# A nanobody against Myxococcus arsenate reductase ArsC

An aspartate sits on a helix of the target, right beside an arginine, so an approaching binder meets opposite charges side by side. The target is the arsenate reductase ArsC from Myxococcus, possibly one domain of it, and the binder is a nanobody. All structures and binding outcomes here are computed, and none is measured.

Target: MKTVIFAGEGVAGVAQLAAACFGALADPQKAQAIVAGTKAADNYHPLVAAALREMEVEKTDGKVVVLTPELAKSAAHIVTSVGSSVAKGIQGPQRVEWPPMDSPEDKKSFQEVEPIRDAIAALVSGFVEENGWGRPT

Starting nanobody: QVQLQESGGGLVQPGGSLRLSCAASGFTISKYFMRWYRQAPGEEREFVAFIIGAGGVTNYADSVKGRFTISRDNGKNTLYLQMNSLKPEDTAVYFCVAAGPYEGPSWGQGTQVTVSS

Folding the sequences together gives this model.
């Protein structure tokens, strides 16, 4: 079983969305996701939670752990946005960089988060397929 | 240009079945986040189901799970919603919705489904 770290700065709302979509799309026997960032969190940002509930994907608690070299050694991949410094100096996992996206935590409404969630779902789907982590048909 | 055209709606008795179709053009549906939404008069639009990725991973709203099936025919570039065991509360306009990684969502015009005793 492979571990993927989705990493983000601050609240890490993009990483929270990505990990939730990953849990919905990937086979849990093949791969799992962890959200890591600069600050720990126990729950989804409220707008992230709303976006996930809208399409009934919210299956996890939205936990964010602090990214450390020790955590990174346990992972096969670390996924960040292009230009992010959150994983600077981290070694071990294969680095995956996605196009930069607006942070959902900076938005005022669920409607502004909806397109961010949709883009992330599409990226996660492609990532899962490229690595052969899809669920059995 | 992304275009979506729904069809297959109509009037049906409770317990009946309908199959909705959504013909897509301007993009490849297997590479997009494809969804069905519905909206009853005076209500907010409601998520029904999605299908995403080449492997066709699906998810359903709890209110339709076990009764509705989302599917697609990639050769015809067409999305489907098979609706079984229909109830009066399923009465709504049903919309096909598509989104890509770098494109905002596109909505079809909708097709009316009426479930009446």
């Amino acid at each position: 079983m492979k571990t993927v770290i989705f990493a983000g700065e601050g609240v890490a709302g993009v990483a929270q969305l990505a990990a939730a979509c990953f849990g919905a799309l990937a086979d849990p026997q093949k791969a799992q996701a962890i959200v890591a960032g600069t600050k720990a969190a126990d729950n989804y940002h409220p707008l992230v939670a709303a976006a996930l509930r809208e399409m009934e994907v919210e299956k996890t608690d939205g936990k964010v752990v602090v990214l450390t070299p020790e955590l990174a050694k346990s992972a096969a991949h670390i996924v960040t946005s292009v230009g992010s410094s959150v994983a600077k100096g981290i070694q071990g996992p294969q680095r995956v960089e996605w196009p930069p996206m607006d942070s959902p935590e900076d938005k005022k409404s669920f409607q502004e988060v909806e397109p961010i969630r949709d883009a992330i779902a599409a990226l996660v789907s492609g990532f899962v397929e490229e690595n052969g982590w899809g669920r059995p048909t | 240009q992304v275009q979506l055209q729904e069809s297959g709606g109509g009037l049906v008795q409770p317990g009946g079945s309908l199959r909705l179709s959504c013909a897509a053009s301007g993009f490849t549906i297997s590479k997009y986040f494809m969804r069905w939404y519905r909206q009853a008069p005076g209500e907010e639009r409601e998520f029904v189901a999605f299908i995403i990725g080449a492997g066709g991973v699906t998810n359903y709203a709890d209110s339709v799970k076990g009764r509705f099936t989302i599917s697609r025919d990639n050769g015809k570039n067409t999305l489907y919603l098979q609706m079984n065991s229909l109830k009066p509360e399923d009465t709504a306009v049903y919309f096909c919705v598509a989104a890509g990684p770098y494109e905002g969502p596109s909505w079809g015009q909708g097709t009316q489904v009426t479930v009446s005793s």

Numbering runs sequentially along each chain, without an antibody scheme. Mutations are always in the binder, and each design is built on the incumbent, the best design so far.

## The CDR loops and the helical face

It seems from the prediction that the N59R variant binds less strongly than the incumbent, here the starting nanobody. N59 in CDR2 hydrogen bonds to the backbone of target M55. With arginine, the complex has no reliable pose to explain the loss, and the mutation is dropped.

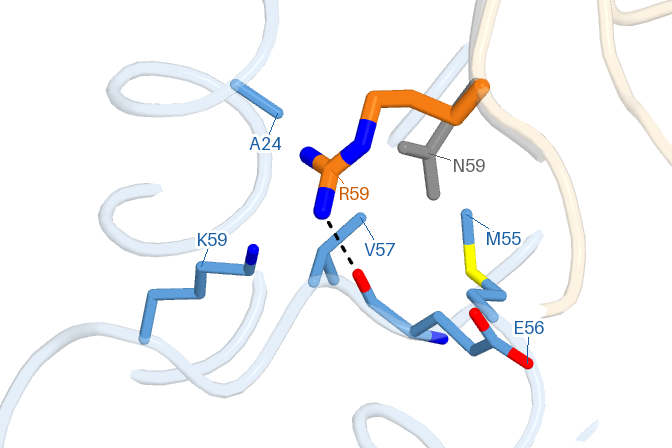
N59R near target M55 and E56, with the old side chain in gray, the new one in orange and target residues in blue. Dashes in these pictures mark polar contacts in a single prediction; the text goes by what most predictions agree on, which may be fewer bonds.

Following G53K+Y102F, the target is predicted to be bound worse than by the incumbent. G53 in CDR2 only grazes target S125 and E129, while Y102 in CDR3 rests on target P99. The variant cannot be placed with confidence, so crowding by the lysine and loss of the hydroxyl both remain possible causes. Neither mutation is kept.

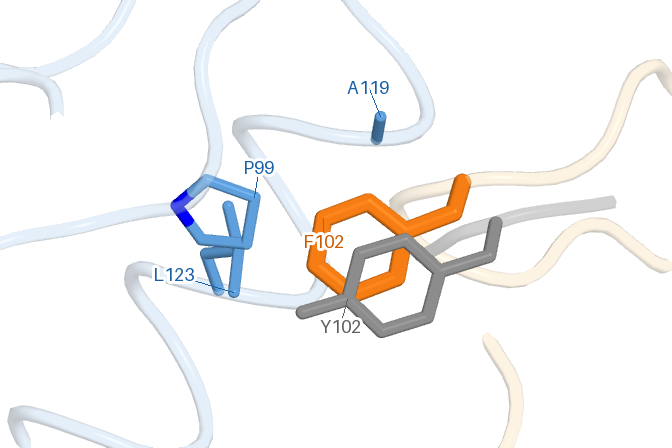
Y102F laid onto the earlier pose, with target P99, A119 and L123.

Put simply, R35A+G55L+V57F is expected to make this binder stick less tightly. In the incumbent, R35 in CDR1 forms a salt bridge with target D118. In CDR2, the G55 backbone hydrogen bonds to target E129, and V57 lies against target L25. The variant removes a charge, adds bulk and finds no dependable pose. It is discarded.

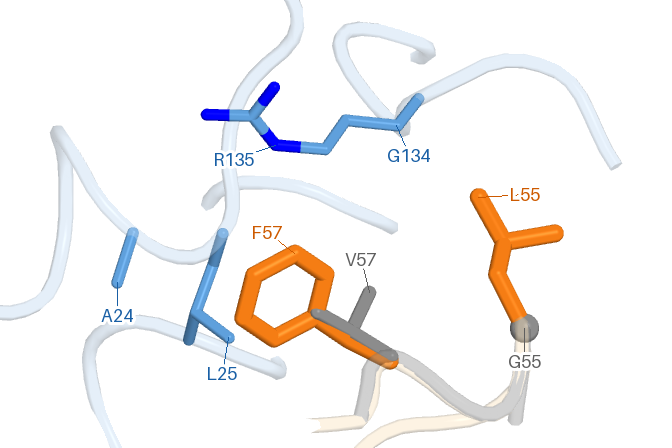
V57F and G55L laid onto the earlier pose, with target A24, L25, G134 and R135.

The R35K variant is built from the incumbent and is predicted to be the stronger binder. Like arginine, lysine pairs with target D118 while sitting near the positive target R117. The contacts do not explain the gain, though the slimmer charged group may fit more easily. This design becomes the incumbent.

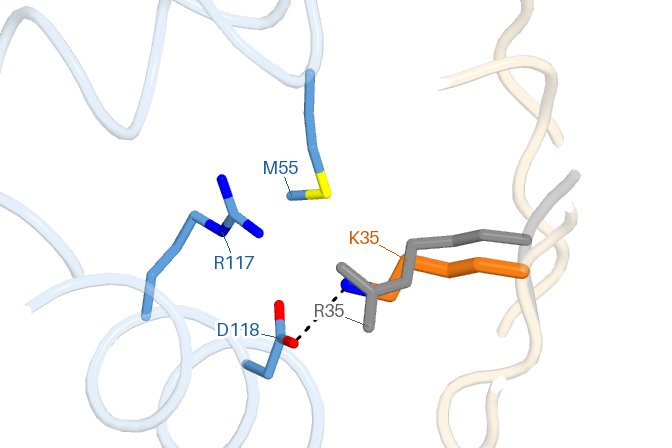
R35K with target M55, R117 and D118.

## CDR1, CDR2 and the target's C-terminal end

The G55N variant seems, in the model, to bind more strongly than the incumbent. Glycine here only brushes target E129 and T137. Asparagine hydrogen bonds to the backbone of target R135 and packs against target T137, so its small amide plausibly gives CDR2 a hold on the target's tail. G55N is carried forward.

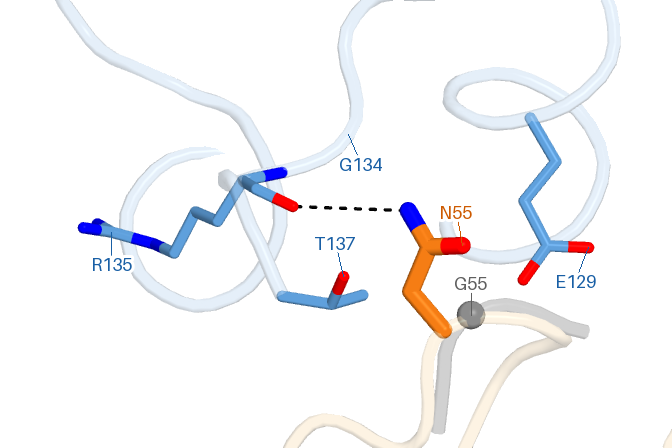
G55N with target E129, G134, R135 and T137.

Following S30H+F33M+A54P, the target is predicted to be bound better than by the incumbent. In CDR1, H30 hydrogen bonds to target E129, where serine makes no lasting contact. M33 keeps phenylalanine's contact with target D118 but leaves target M55 and A121. In CDR2, P54 trades a backbone hydrogen bond to target E129 for packing on V128 and E129. Target E54 also passes from binder Y37 to binder F50 and N59. No mutation can be credited alone, and all three join the incumbent.

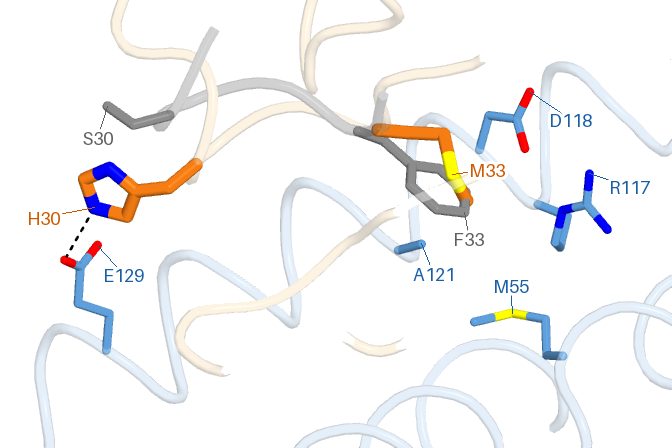
F33M and S30H with target M55, D118, A121 and E129.

Put simply, K31D is expected to leave this binder sticking about as before. K31 in CDR1 hardly reaches target A122, and aspartate lands near the like charge of target E129. Tolerance of a charge reversal suggests a peripheral position. The incumbent stays.

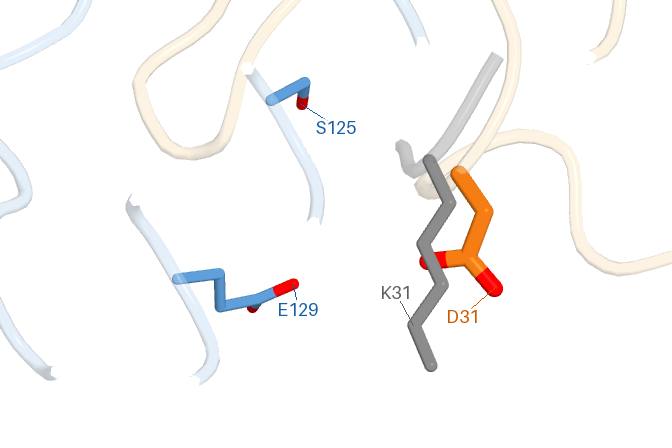
K31D with target S125 and E129.

The K35R+I52T+N55R variant, built from the incumbent, is predicted to be much the weaker binder. K35 by now bridges target E114 as well as D118, but R35 pairs only with D118. I52 in CDR2 covers target L25, A121 and S125, whereas the smaller, polar threonine reaches only S125. R55 leaves the tail for target E129, the pose shifts, and binder H30 loses its hydrogen bond. Any of these could contribute, and the design is set aside.

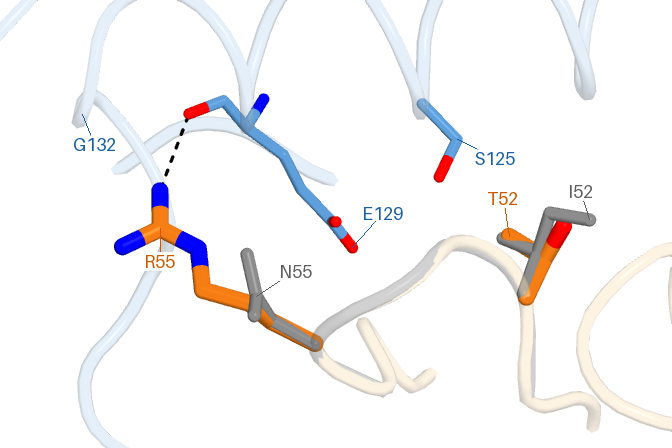
N55R and I52T with target S125, E129 and G132, the old binder laid onto the new pose.

It seems that the H30N+M33F+N55R variant binds less strongly than the incumbent, as modelled. N30 loses the hydrogen bond to target E129, while F33 regains target M55 and A121. R55 keeps the backbone bond to target R135 and forms a salt bridge with E129, but approaches the like charge of target K30. Binder P54 also leaves target V128. The gains apparently fail to cover the losses, and nothing is kept.

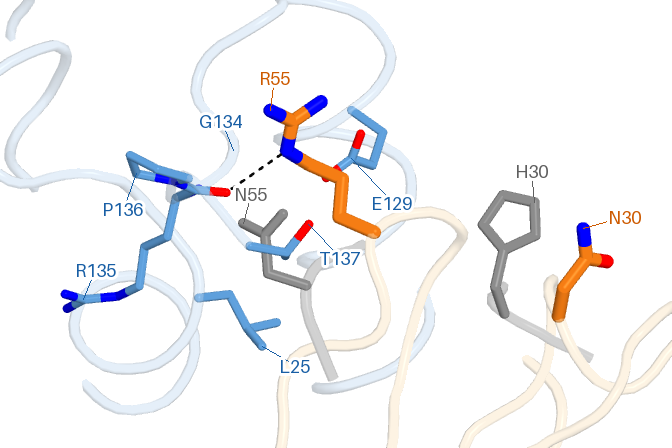
N55R and H30N with target E129, G134, R135 and T137.

Following N55F, the target is predicted to be bound far worse than by the incumbent. Phenylalanine packs against target G134, R135 and T137 as asparagine does, but its ring cannot hydrogen bond to the R135 backbone. This suggests that bulk is a poor substitute for a polar contact at the tail. N55 stays.

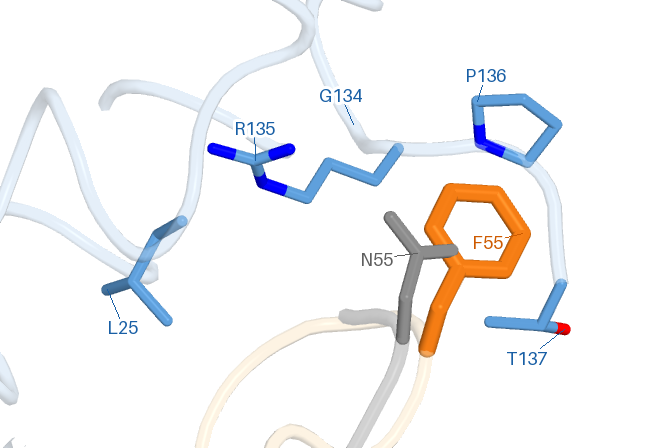
N55F with target G134, R135 and T137.

## Around the helix carrying target D118

Put simply, M33I is expected to make this binder stick less tightly. Isoleucine keeps target D118 and adds target M55, but binder H30 loses target E129, F50 loses target E54, and P54 loses target V128. The branched side chain may seat the loops differently from flexible methionine, which is retained.

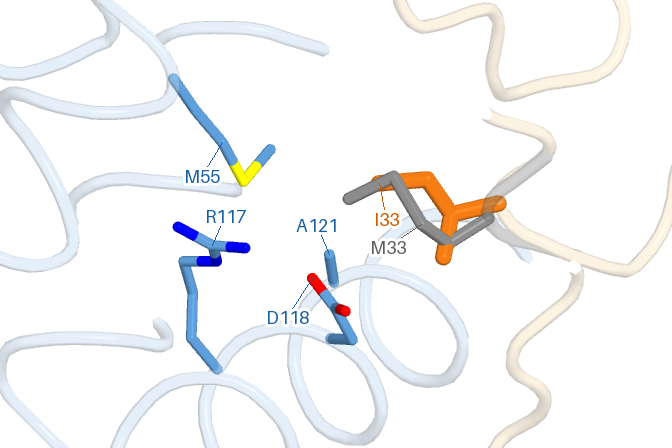
M33I with target M55, R117, D118 and A121.

The A99G+P101V variant is built from the incumbent and is predicted to be neither appreciably stronger nor weaker. In CDR3, G99 only skims target D118, on which alanine packs, and V101 gives up proline's contact with target A122 and L123. Binder Y102 also leaves target P99. These CDR3 contacts appear to carry little weight, and the incumbent is unchanged.

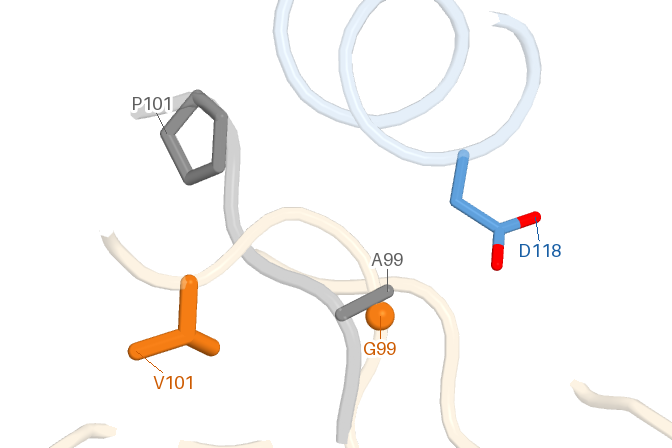
P101V and A99G with target D118, the old binder laid onto the new pose.

The K35L variant seems to bind far less strongly than the incumbent in the prediction. Leucine cannot replace lysine's salt bridges to target E114 and D118, and no trustworthy pose emerges. This acidic patch probably needs a positive partner, and K35 stays.

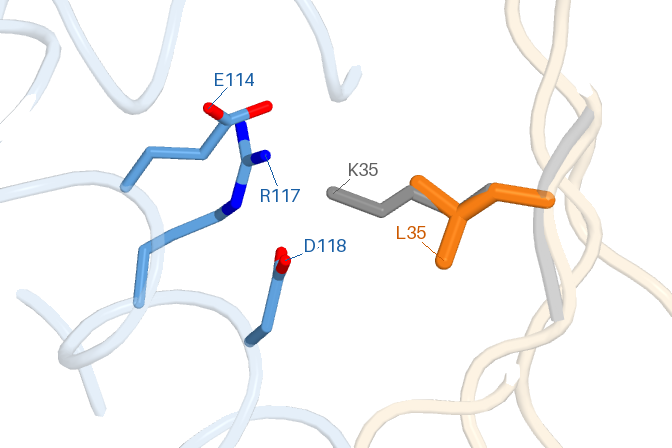
K35L laid onto the earlier pose, with target E114, R117 and D118.

Following K35R+I52L, the target is predicted to be bound far worse than by the incumbent. R35 bridges target E54, E114 and D118, and L52 touches target L25, A121 and S125 just as isoleucine does. Binder F50 loses target E54 and P54 loses target V128, but the contacts hardly explain so large a drop. The direction agrees with the earlier preference for lysine, although I52L may share the blame. Both are dropped.

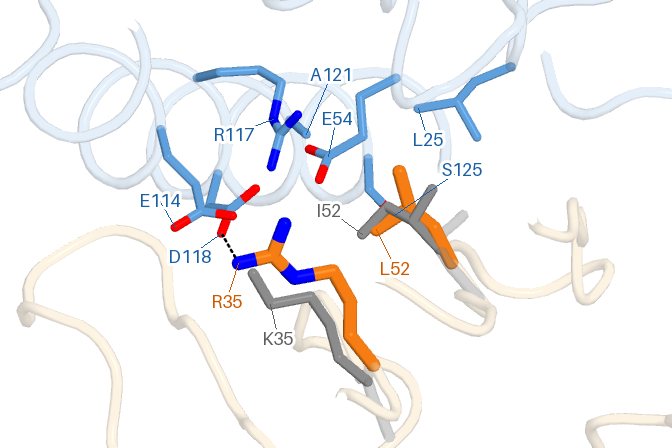
K35R and I52L with target L25, E114, D118, A121 and S125.

Put simply, H30F+N55R+P101L is expected to make this binder stick far less tightly. F30 loses the hydrogen bond to target E129, and L101 no longer meets target A122 and L123. R55 pairs with target E129 but lacks the backbone bond to target R135. The pose moves and binder K35 loses target E114, so the damage may be widespread. The design is not kept.

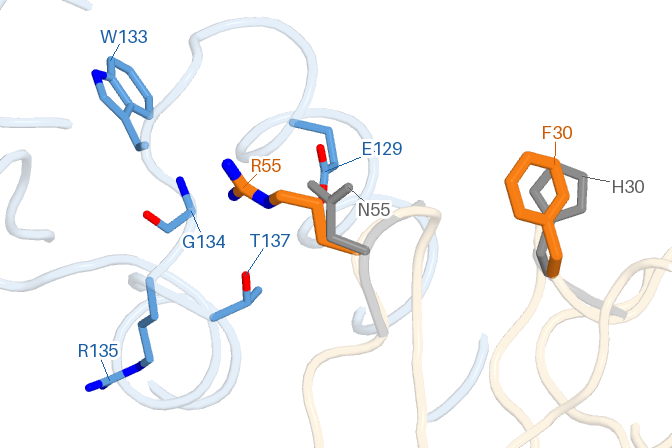
N55R and H30F with target E129, G134, R135 and T137, the old binder laid onto the new pose.

The K35S+Y102F variant, built from the incumbent, is predicted to be the weaker binder by a wide margin. Serine removes the charge facing target E114 and D118, while phenylalanine removes the hydroxyl from a ring resting on target P99 and L123. No credible pose results. Given K35L, the missing charge is the likelier cause, though Y102F is not tested alone. The incumbent stands.

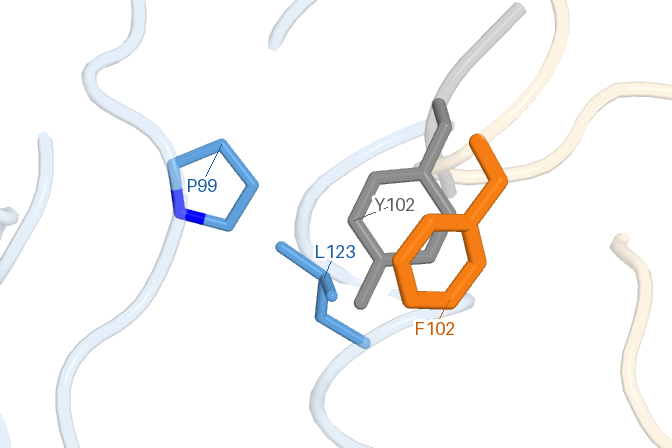
Y102F laid onto the earlier pose, with target P99 and L123.

## The two sides of CDR2

It seems from the model that the G53S variant binds far less strongly than the incumbent. Glycine lightly touches target L25 and S125. The serine variant gains a backbone hydrogen bond to S125, while binder F50 loses target E54. The contacts do not account for the size of the loss, but the loop may need glycine's conformational freedom. G53 stays.

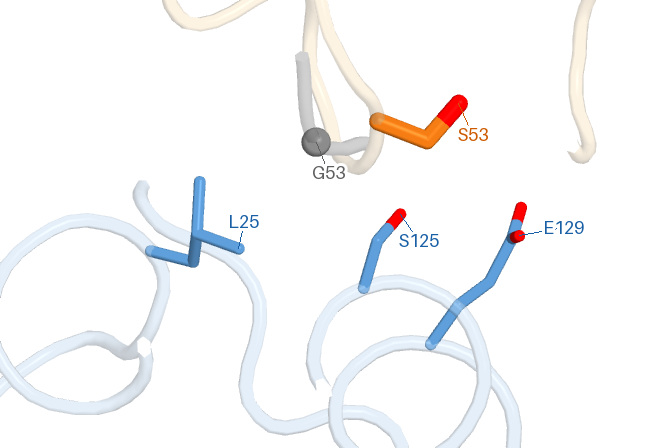
G53S with target L25, S125 and E129.

Following N59R+A99N, the target is predicted to be bound better than by the incumbent. N59 hydrogen bonds to the backbone of target E54 and rests on target E56. R59 bonds to the backbone of target M55, packs along M55 and E56, and adds a salt bridge to E56. N99 packs on target D118 much as alanine does. The salt bridge is a plausible source of the gain, but N59R alone fares worse in the starting nanobody, so any benefit may depend on A99N or the intervening mutations. Both are carried forward.

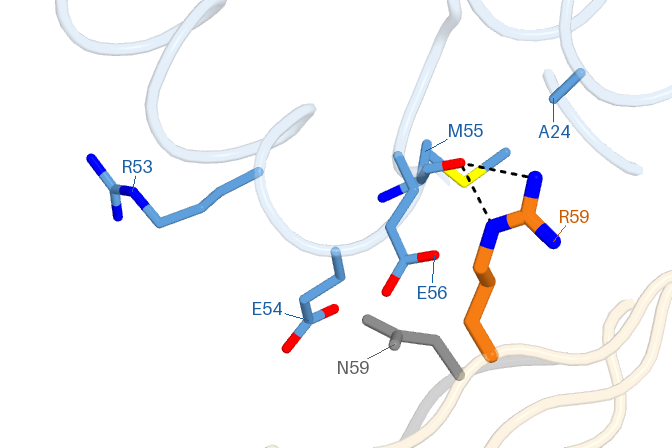
N59R with target E54, M55 and E56.

## What the target wants

The best design overall carries S30H+F33M+R35K+A54P+G55N+N59R+A99N. It has a confidently modelled interface and is predicted to bind far better than the starting nanobody.

Best design: QVQLQESGGGLVQPGGSLRLSCAASGFTIHKYMMKWYRQAPGEEREFVAFIIGPNGVTRYADSVKGRFTISRDNGKNTLYLQMNSLKPEDTAVYFCVANGPYEGPSWGQGTQVTVSS

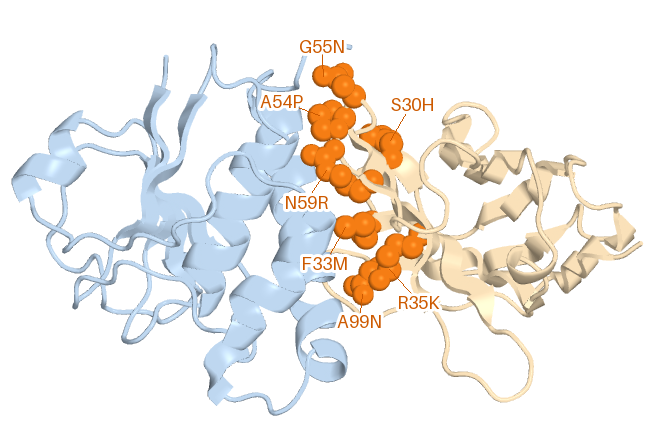
The whole final complex, with the target in pale blue, the binder in pale orange and side chains that differ from the start as orange spheres.

The predictions favor a binder that answers the target's acidic residues. Binder position 35 needs a positive charge facing target E114 and D118, preferably lysine. Position 55 prefers asparagine, whose amide reaches the backbone of target R135, and position 53 does best as glycine. Methionine outperforms isoleucine at position 33.

Support for H30 at target E129, P54 at target V128, I52 over target L25, A121 and S125, and R59 at target E56 comes only from combined mutations. Binder positions 31, 99 and 101 look more forgiving.

The predictions argue against an uncharged residue at binder position 35, a side chain at 53 and an aromatic ring at 55. Every design with arginine at 55 also loses ground, though always alongside other mutations. An added salt bridge or hydrogen bond is no guarantee of improvement, particularly when neighbouring contacts slip.